# Tuning a nanobody against holo-[acyl-carrier-protein] synthase

A tyrosine stood out among the isoleucines of this binding site, offering both a ring to pack against and a hydroxyl for hydrogen bonding. It lay on a strand of the target, holo-[acyl-carrier-protein] synthase from Bacillota.

Target sequence: MNILDIGIDIVEIGRIKNALDSNGNFLKKLFTDKEIELFRSKGYAPQTIAGNFVAKEAISKSLGLGIRGYDFKDIEILRDKLGKPIVKTHNNLEKICESYNVLEIKVSISHGKDYAIANAMTIIKDN

Starting nanobody (VHH): EVQLLESGGGEVQPGGSLRLSCAASGFTISKYAMHWYRQAPGKQREWVSTIITDGTTFYASSVKGRFTISRDNAKNTLYLQMSSLRAEDTAVYYCAKFERGRSGSSQRFYWGQGTLVTVKP

Here is the predicted structure of the unmutated complex.
């Protein structure tokens, strides 16, 4: 069991709010229906949306150079009943992760007033 | 050349406190996001805390309210003040600086050698 890579990213919440205001397709383009329902349940709070956005960025970095050919919404980030982020992969990404023996993608999300940060780690079975 | 030297680890009782230090050389600490990670025996390395250039701080949910990241720019040193320590906080603690990778999907991390924190029963 090895770490493929670690990713970390930071986004200004205001940039996410501006993207929401200026692009009517922003949510549908980048997020799954289940993620959008999560956002709706939390009042479309920009910090929640920014958290999921930056988590996808961090996860993309943790997948490294070897895992390519997937869409941003192939990464789905929900919450368990304790509020812990749960990462699921879909479509091409799911198949590619299986072929690379990806065991788990872990992510931590935090946000404050102006920023959201995410740290991600992709764990693989032996190469 | 970038170097990071952690210190301040040791043994402590549950509920106790420690302050970790990370002396940085080869760069100016205030110009970069700086991070603490930890790795418990038999576990994967995990993110603990970040301070960014404007002084904003972030914490993993497992340590929020108990740990405080800070820096002293005159000493070029990063700190982690740990309090209310628990058995699950036992780990080697690493400070880190990162740079963005060239082609998008990875990052270049600079790590220190780590300092061991042991919370004993």
């Amino acid at each position: 069991m090895n770490i493929l890579d670690i990713g970390i990213d930071i986004v200004e919440i205001g940039r996410i709010k501006n993207a929401l205001d200026s692009n009517g397709n922003f949510l549908k383009k980048l997020f799954t229906d289940k993620e959008i329902e999560l956002f709706r349940s939390k009042g479309y709070a920009p910090q929640t949306i920014a958290g999921n956005f930056v988590a996808k960025e961090a996860i993309s970095k943790s997948l490294g150079l070897g895992i390519r050919g997937y869409d941003f919404k192939d990464i789905e980030i929900l919450r368990d009943k304790l509020g812990k982020p749960i990462v699921k992969t879909h479509n091409n990404l799911e198949k590619i992760c299986e072929s690379y023996n990806v065991l788990e993608i872990k992510v931590s999300i935090s946000h404050g007033k102006d920023y959201a940060i995410a740290n991600a780690m992709t764990i693989i079975k032996d190469n | 050349e970038v170097q990071l030297l952690e210190s301040g680890g040791g043994e402590v009782q549950p509920g106790g406190s420690l302050r970790l230090s990370c002396a940085a050389s080869g760069f100016t600490i205030s110009k970069y996001a700086m991070h603490w990670y930890r790795q418990a025996p038999g576990k994967q390395r995990e993110w603990v805390s970040t301070i960014i250039t404007d002084g904003t701080t972030f914490y993993a949910s497992s340590v929020k309210g108990r740990f405080t990241i800070s820096r002293d720019n005159a000493k070029n040193t990063l700190y982690l003040q740990m309090s209310s320590l628990r058995a699950e906080d036992t780990a080697v603690y690493y400070c880190a600086k990162f740079e963005r990778g060239r082609s998008g999907s990875s990052q270049r991390f600079y790590w220190g050698q780590g300092t061991l924190v042991t919370v004993k029963p």

All structures and changes in binding came from computation, not from experiment. Residues are numbered sequentially along each chain, without an antibody numbering scheme. Each variant was made by substituting nanobody residues in the incumbent, the best design up to that point.

## 1. F58V + R100K

Phe58 in CDR2 rested against the target's Tyr115 and Ile117. Arg100 in CDR3 formed a salt bridge with target Asp9, while lying near the like charge of Lys61. Computed binding went down, and the starting design remained the incumbent.

The variant could not be placed confidently on the target. Valine may have been too short to replace the ring, but the lysine could also have been responsible.

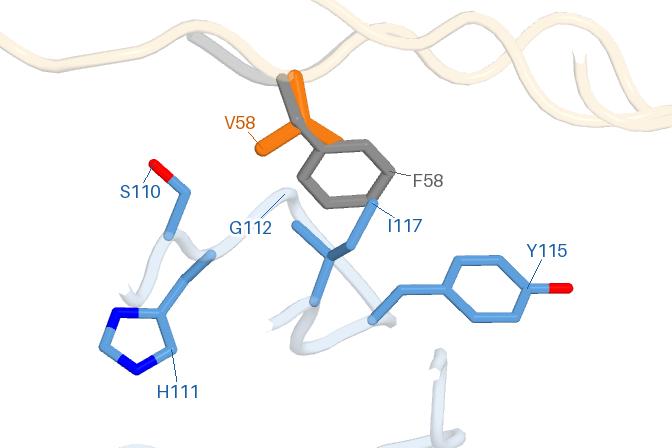
F58V is shown near target Tyr115 and Ile117, with the old side chain gray, the new one orange and target residues blue. In every panel, a dashed line is a polar contact in that particular model; some don't hold up in repeat predictions, and the text doesn't count them.

## 2. F58I + Q107S

Isoleucine replaced the Phe58 ring beside target Tyr115 and Ile117. Serine replaced Gln107 in CDR3, which touched target Gly7, Ile8 and Lys61 and hydrogen-bonded to the Ile8 backbone. The pair was predicted to be strongly deleterious and was dropped.

No reliable pose emerged. Serine was plausibly too short to reach that backbone, although its effect could not be separated from the isoleucine's.

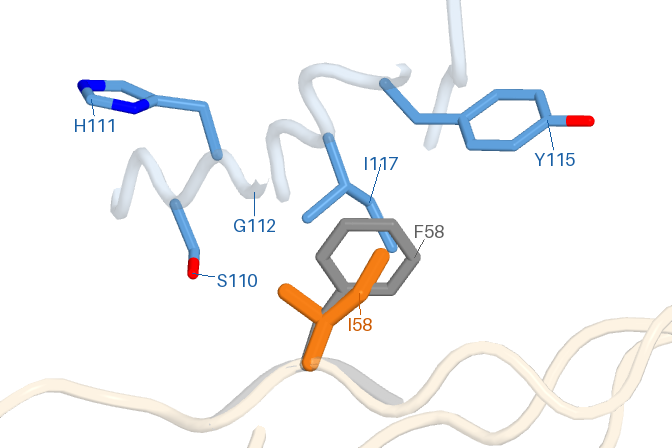
F58I is overlaid on the earlier design's pose, beside target His111, Tyr115 and Ile117.

## 3. F58L + S103G

Phe58, the neighbour of target Tyr115 and Ile117, became leucine, while Ser103 in CDR3, which grazed target Leu65, became glycine. Computed binding went up, and both substitutions passed into the new incumbent.

Leu58 kept the ring's partners and added target His111, whereas Gly103 made no lasting contact. Elsewhere, binder Thr56 settled against target Tyr115, and binder Trp47 lost touch with target Ser108. Leucine branches farther from the backbone than valine or isoleucine and may have fitted this patch better, though glycine could also have helped by freeing CDR3.

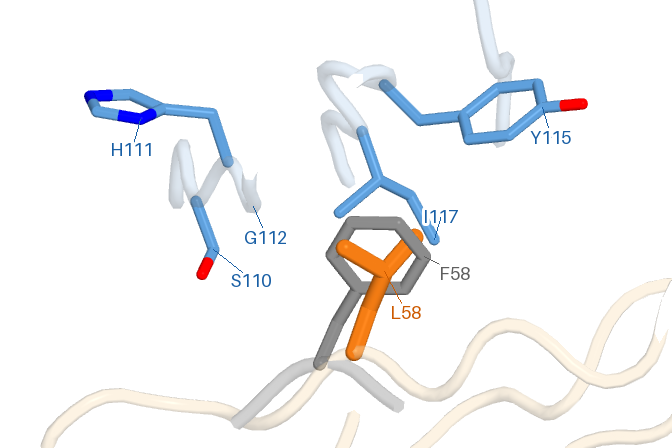
F58L is shown with target His111, Tyr115 and Ile117.

## 4. T50F + Q107F

Phenylalanine went in at two positions. Thr50 in CDR2 had leaned on target Ile117, and Gln107 had hydrogen-bonded to the target's Ile8 backbone while touching Ile8 and Lys61. Computed binding fell sharply, so the incumbent stayed.

The model gave no dependable placement. A ring at 50 may have crowded the strand surface, and a ring at 107 had no amide to offer the backbone.

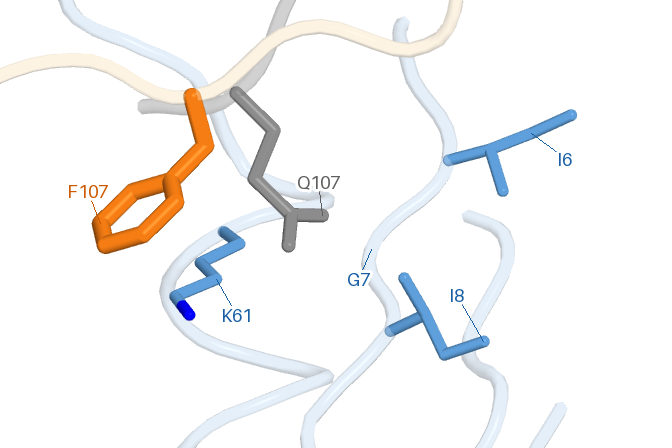
Q107F is overlaid on the earlier design's pose, near target Gly7, Ile8 and Lys61.

## 5. A33F + T56R

Ala33 in CDR1 only brushed target Ile10, and Thr56 in CDR2 lay against target Tyr115. Enlarging both was predicted to be highly deleterious, and neither change was kept.

The new contacts were uncertain, as the variant had no trustworthy pose. One possibility was that there was too little room for one or both of the larger side chains.

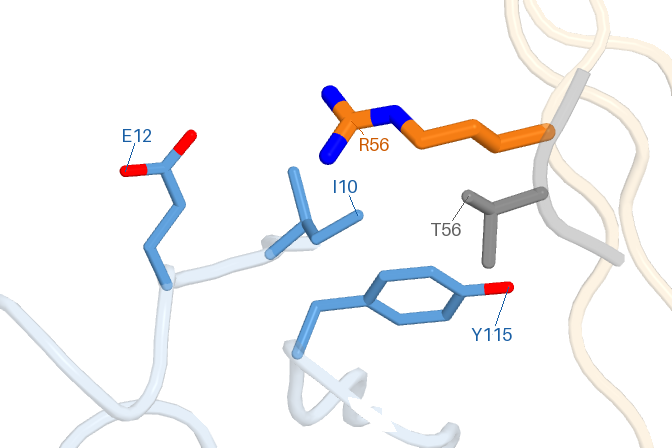
T56R is shown with target Ile10, Glu12 and Tyr115.

## 6. S106G + Q107T

In CDR3, Ser106 contacted target Leu65, while Gln107 held its backbone hydrogen bond to target Ile8 and touched Lys61. With glycine and threonine in their places, computed binding dropped steeply, and the variant was discarded.

No convincing complex was modelled. Threonine is polar but short and branched, so it may have missed the backbone; glycine may also have loosened the loop.

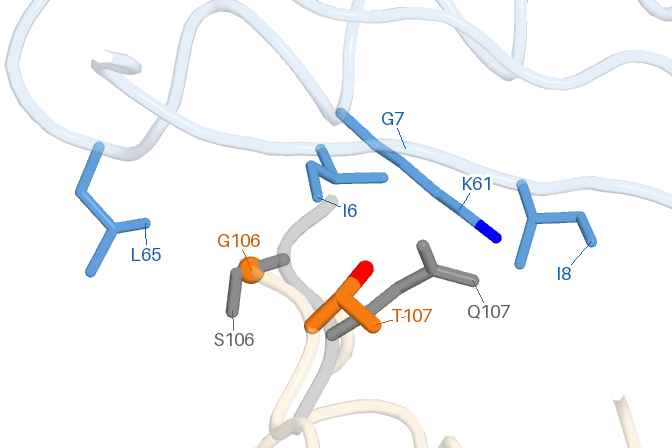
Q107T and S106G are shown near target Ile8, Lys61 and Leu65.

## 7. A33E + D54E

Glutamate replaced both Ala33, at the edge of target Ile10, and Asp54 in CDR2, which hydrogen-bonded to target Tyr115. The prediction was strongly deleterious, leaving the incumbent unchanged.

Glu33 pressed against target Ile10, but Glu54 had no stable partner. The extra methylene at 54 probably spoiled the geometry of the tyrosine bond, and placing a charge against isoleucine may have cost more in lost hydration than the packing returned.

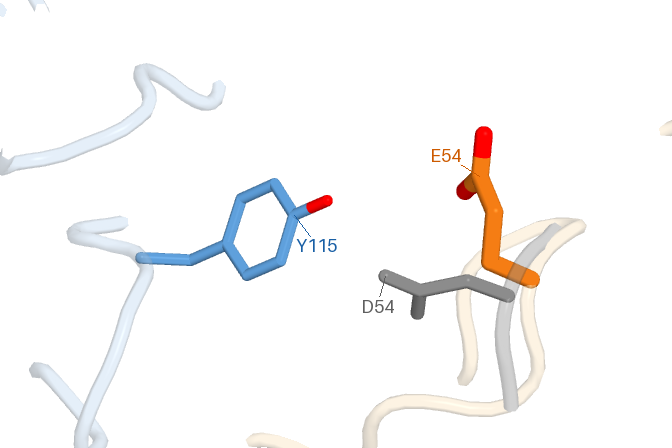
D54E is shown beside target Tyr115.

## 8. F98L + Q107T

Phe98 in CDR3 and Gln107 both touched target Ile8, with the glutamine also bonding to its backbone and reaching Lys61. Computed binding went down when they were shortened, and the pair was set aside.

Leu98 still met target Ile8, but Thr107 lost the hydrogen bond and only skimmed target Lys61. That loss seemed the likelier cause, although neither substitution was tested alone.

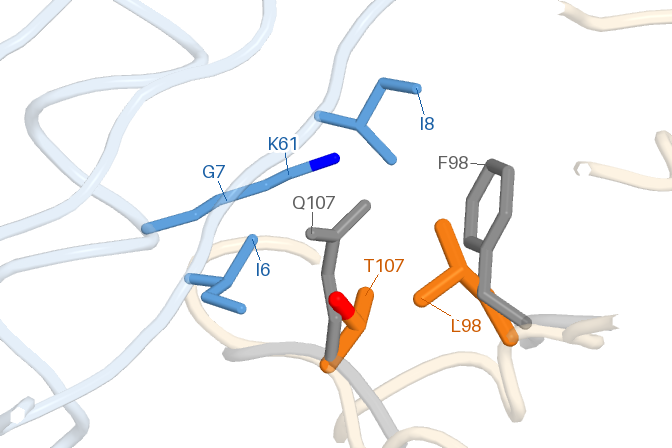
Q107T and F98L are shown with target Ile6, Gly7, Ile8 and Lys61.

## 9. F98V + Q107N

The same two neighbours of target Ile8 were changed, the Phe98 ring to valine and the backbone-bonding Gln107 to asparagine. This combination was predicted to be strongly beneficial and became the incumbent.

Val98 stayed against target Ile8. Asn107 no longer packed there, but it retained the backbone hydrogen bond and the contact with target Lys61. Binder Ser106 eased away from target Leu65. A shorter amide may have made the same bond at less cost in flexibility, perhaps helped by the smaller valine. The contacts alone did not explain so large a gain, and the credit belonged to the pair.

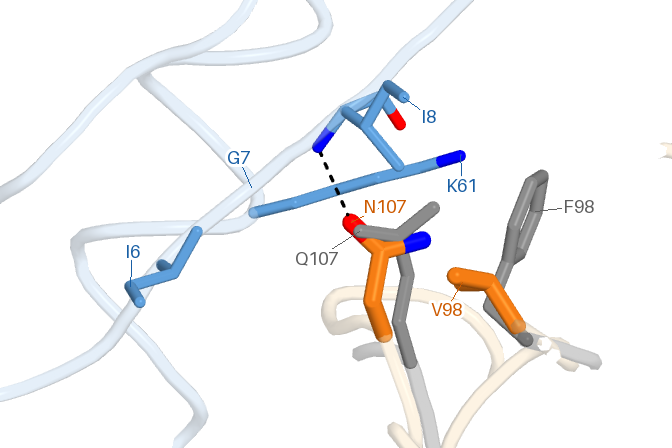
Q107N and F98V are shown with target Ile6, Gly7, Ile8 and Lys61.

## 10. I52L + L58S

Within CDR2, Ile52 contacted target Ile10 and Tyr115, and Leu58 covered target His111, Tyr115 and Ile117. Computed binding went far down, and the incumbent held.

The pose was too uncertain to read. Small, polar serine probably left the hydrophobic patch uncovered, though altered branching at 52 may have mattered too.

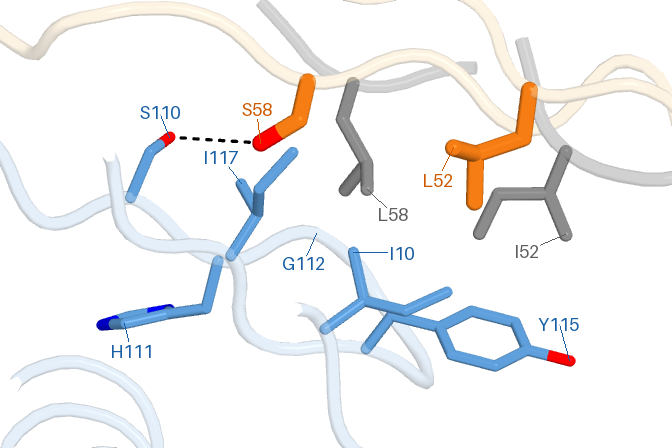
L58S and I52L are shown near target Ile10, His111, Tyr115 and Ile117.

## 11. S105Y + S106W

Two CDR3 serines became aromatic. Ser105 had lightly touched target Ser60, Lys61 and Leu65, and Ser106 had skirted target Asp5, Lys61, Gly64 and Leu65. The change was predicted to be about neutral and was not carried forward.

Both rings lay on target Leu65, Tyr105 also reached target Arg68, and the binder's framework Trp111 gained contact with target Ile6. The added packing may have been offset by the cost of ordering bulky side chains on a loop.

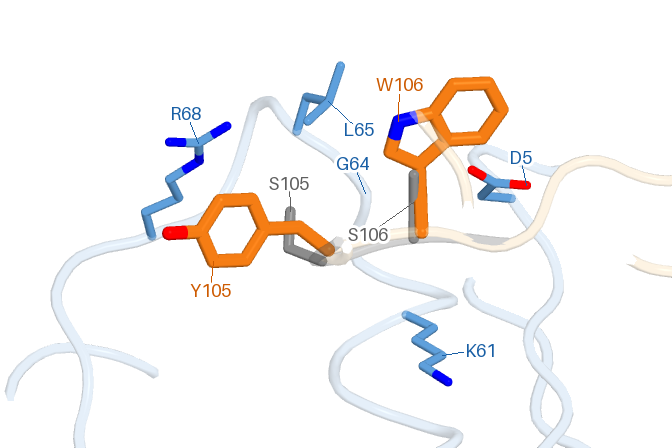
S105Y and S106W are shown near target Lys61, Leu65 and Arg68.

## 12. L58Y + N107M

Tyrosine replaced Leu58 over target His111, Tyr115 and Ile117. Methionine replaced Asn107, which bonded to the target's Ile8 backbone and touched Lys61. A large fall in computed binding ruled the variant out.

No pose could be assigned with confidence. Methionine lacked the hydrogen-bonding amide, and tyrosine may have been too long for the space at 58.

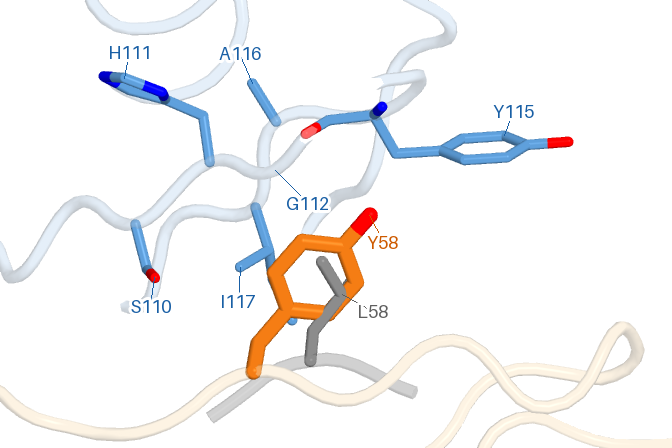
L58Y is shown with target His111, Tyr115 and Ile117.

## 13. S106W + N107Y

Large rings replaced Ser106, in loose contact around target Leu65, and Asn107, the partner of the target's Ile8 backbone and Lys61. Together they were predicted to be severely deleterious, and the incumbent was retained.

Trp106 found no consistent contact. Tyr107 lay against target Gly7 and Lys61 and still bonded to the Ile8 backbone, so that bond alone was not enough. Binder Arg100 now approached target Lys61, suggesting that the bulk shifted the loop and brought like charges together. Since Trp106 had been tolerated in variant 11, tyrosine was the stronger suspect.

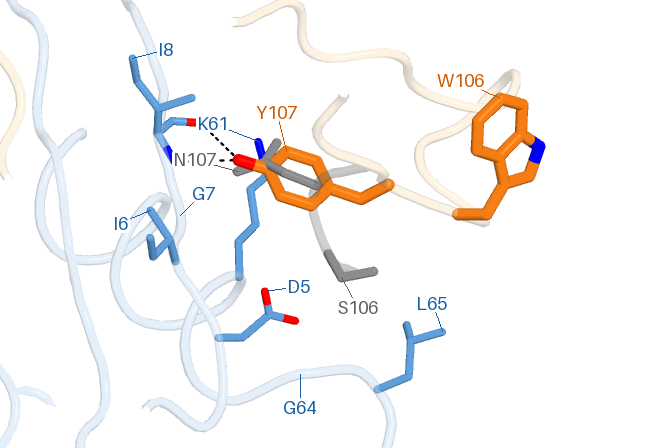
N107Y and S106W are shown near target Gly7, Ile8, Lys61 and Leu65.

## 14. S105I + N107Y

Tyrosine again replaced Asn107 at the target's Ile8 backbone, now with isoleucine for Ser105, which grazed target Ser60, Lys61 and Leu65. Computed binding went down sharply, and neither substitution was adopted.

Ile105 scarcely reached target Leu65. Tyr107 kept target Lys61 but lost the hydrogen bond, and binder Leu58 parted from target Tyr115. This second loss with Tyr107 supported the inference that a ring fitted poorly there.

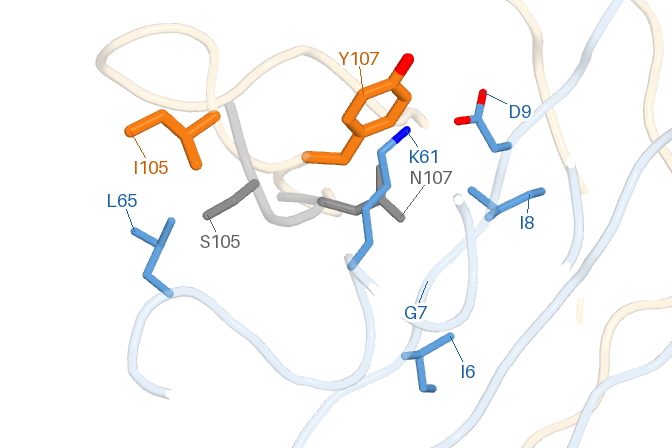
N107Y and S105I are shown near target Ile8, Lys61 and Leu65.

## 15. R102K + S106D

Arg102 in CDR3 made glancing contact with target Leu65, as Ser106 did with target Asp5, Lys61, Gly64 and Leu65. The substitutions were predicted to be deleterious and were left behind.

Lys102 had no persistent contact. Asp106 rested on target Leu65 but sat close to target Asp5, so repulsion between the acids was a plausible cause.

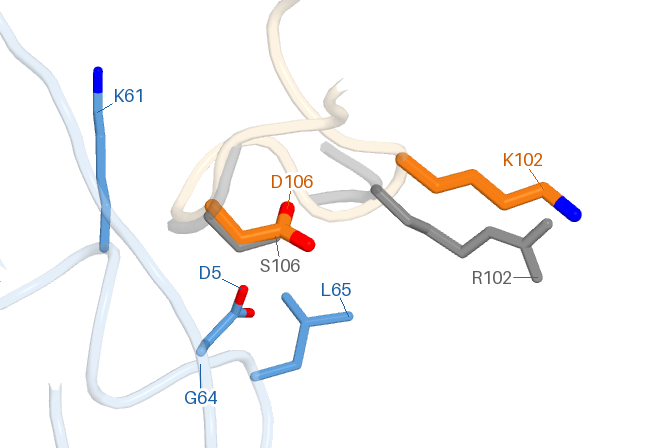
S106D and R102K are shown near target Asp5, Lys61 and Leu65.

## The final design and what the target favored

Variant 9 was the best overall, carrying F58L + F98V + S103G + Q107N. Its computed binding was far above that of the starting design, and its interface was modelled with confidence.

Final sequence: EVQLLESGGGEVQPGGSLRLSCAASGFTISKYAMHWYRQAPGKQREWVSTIITDGTTLYASSVKGRFTISRDNAKNTLYLQMSSLRAEDTAVYYCAKVERGRGGSSNRFYWGQGTLVTVKP

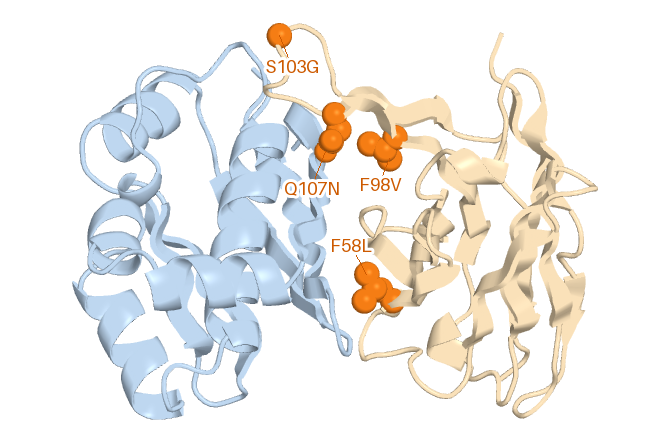
The final complex is shown with the target pale blue, the binder pale orange and the side chains that differ from the start as orange spheres.

The predictions favored compact hydrophobic side chains over the target's strands. Binder Val98, His35 and Phe109 gathered around target Ile8, while binder Ile52, Thr56 and Leu58 surrounded target Tyr115, with leucine the preferred shape at 58. The unvaried framework contributed too: Trp47 covered target Ser110, Ile117 and Asn119, and binder Tyr37 and Gln44 hydrogen-bonded to target Asn119 and Lys106, respectively.

They also favored short polar groups at two points: Asp54 for target Tyr115, and an amide at 107, best as asparagine alongside Val98, for the target's Ile8 backbone. Aromatic bulk at binder positions 105 and 106 brought no clear predicted gain. The changes to avoid were loss of the amide at 107, large side chains at 33, 50 or 56, a longer acid at 54, and an acid at 106 near target Asp5. Because every variant carried two substitutions, each of these single-position preferences remained an inference.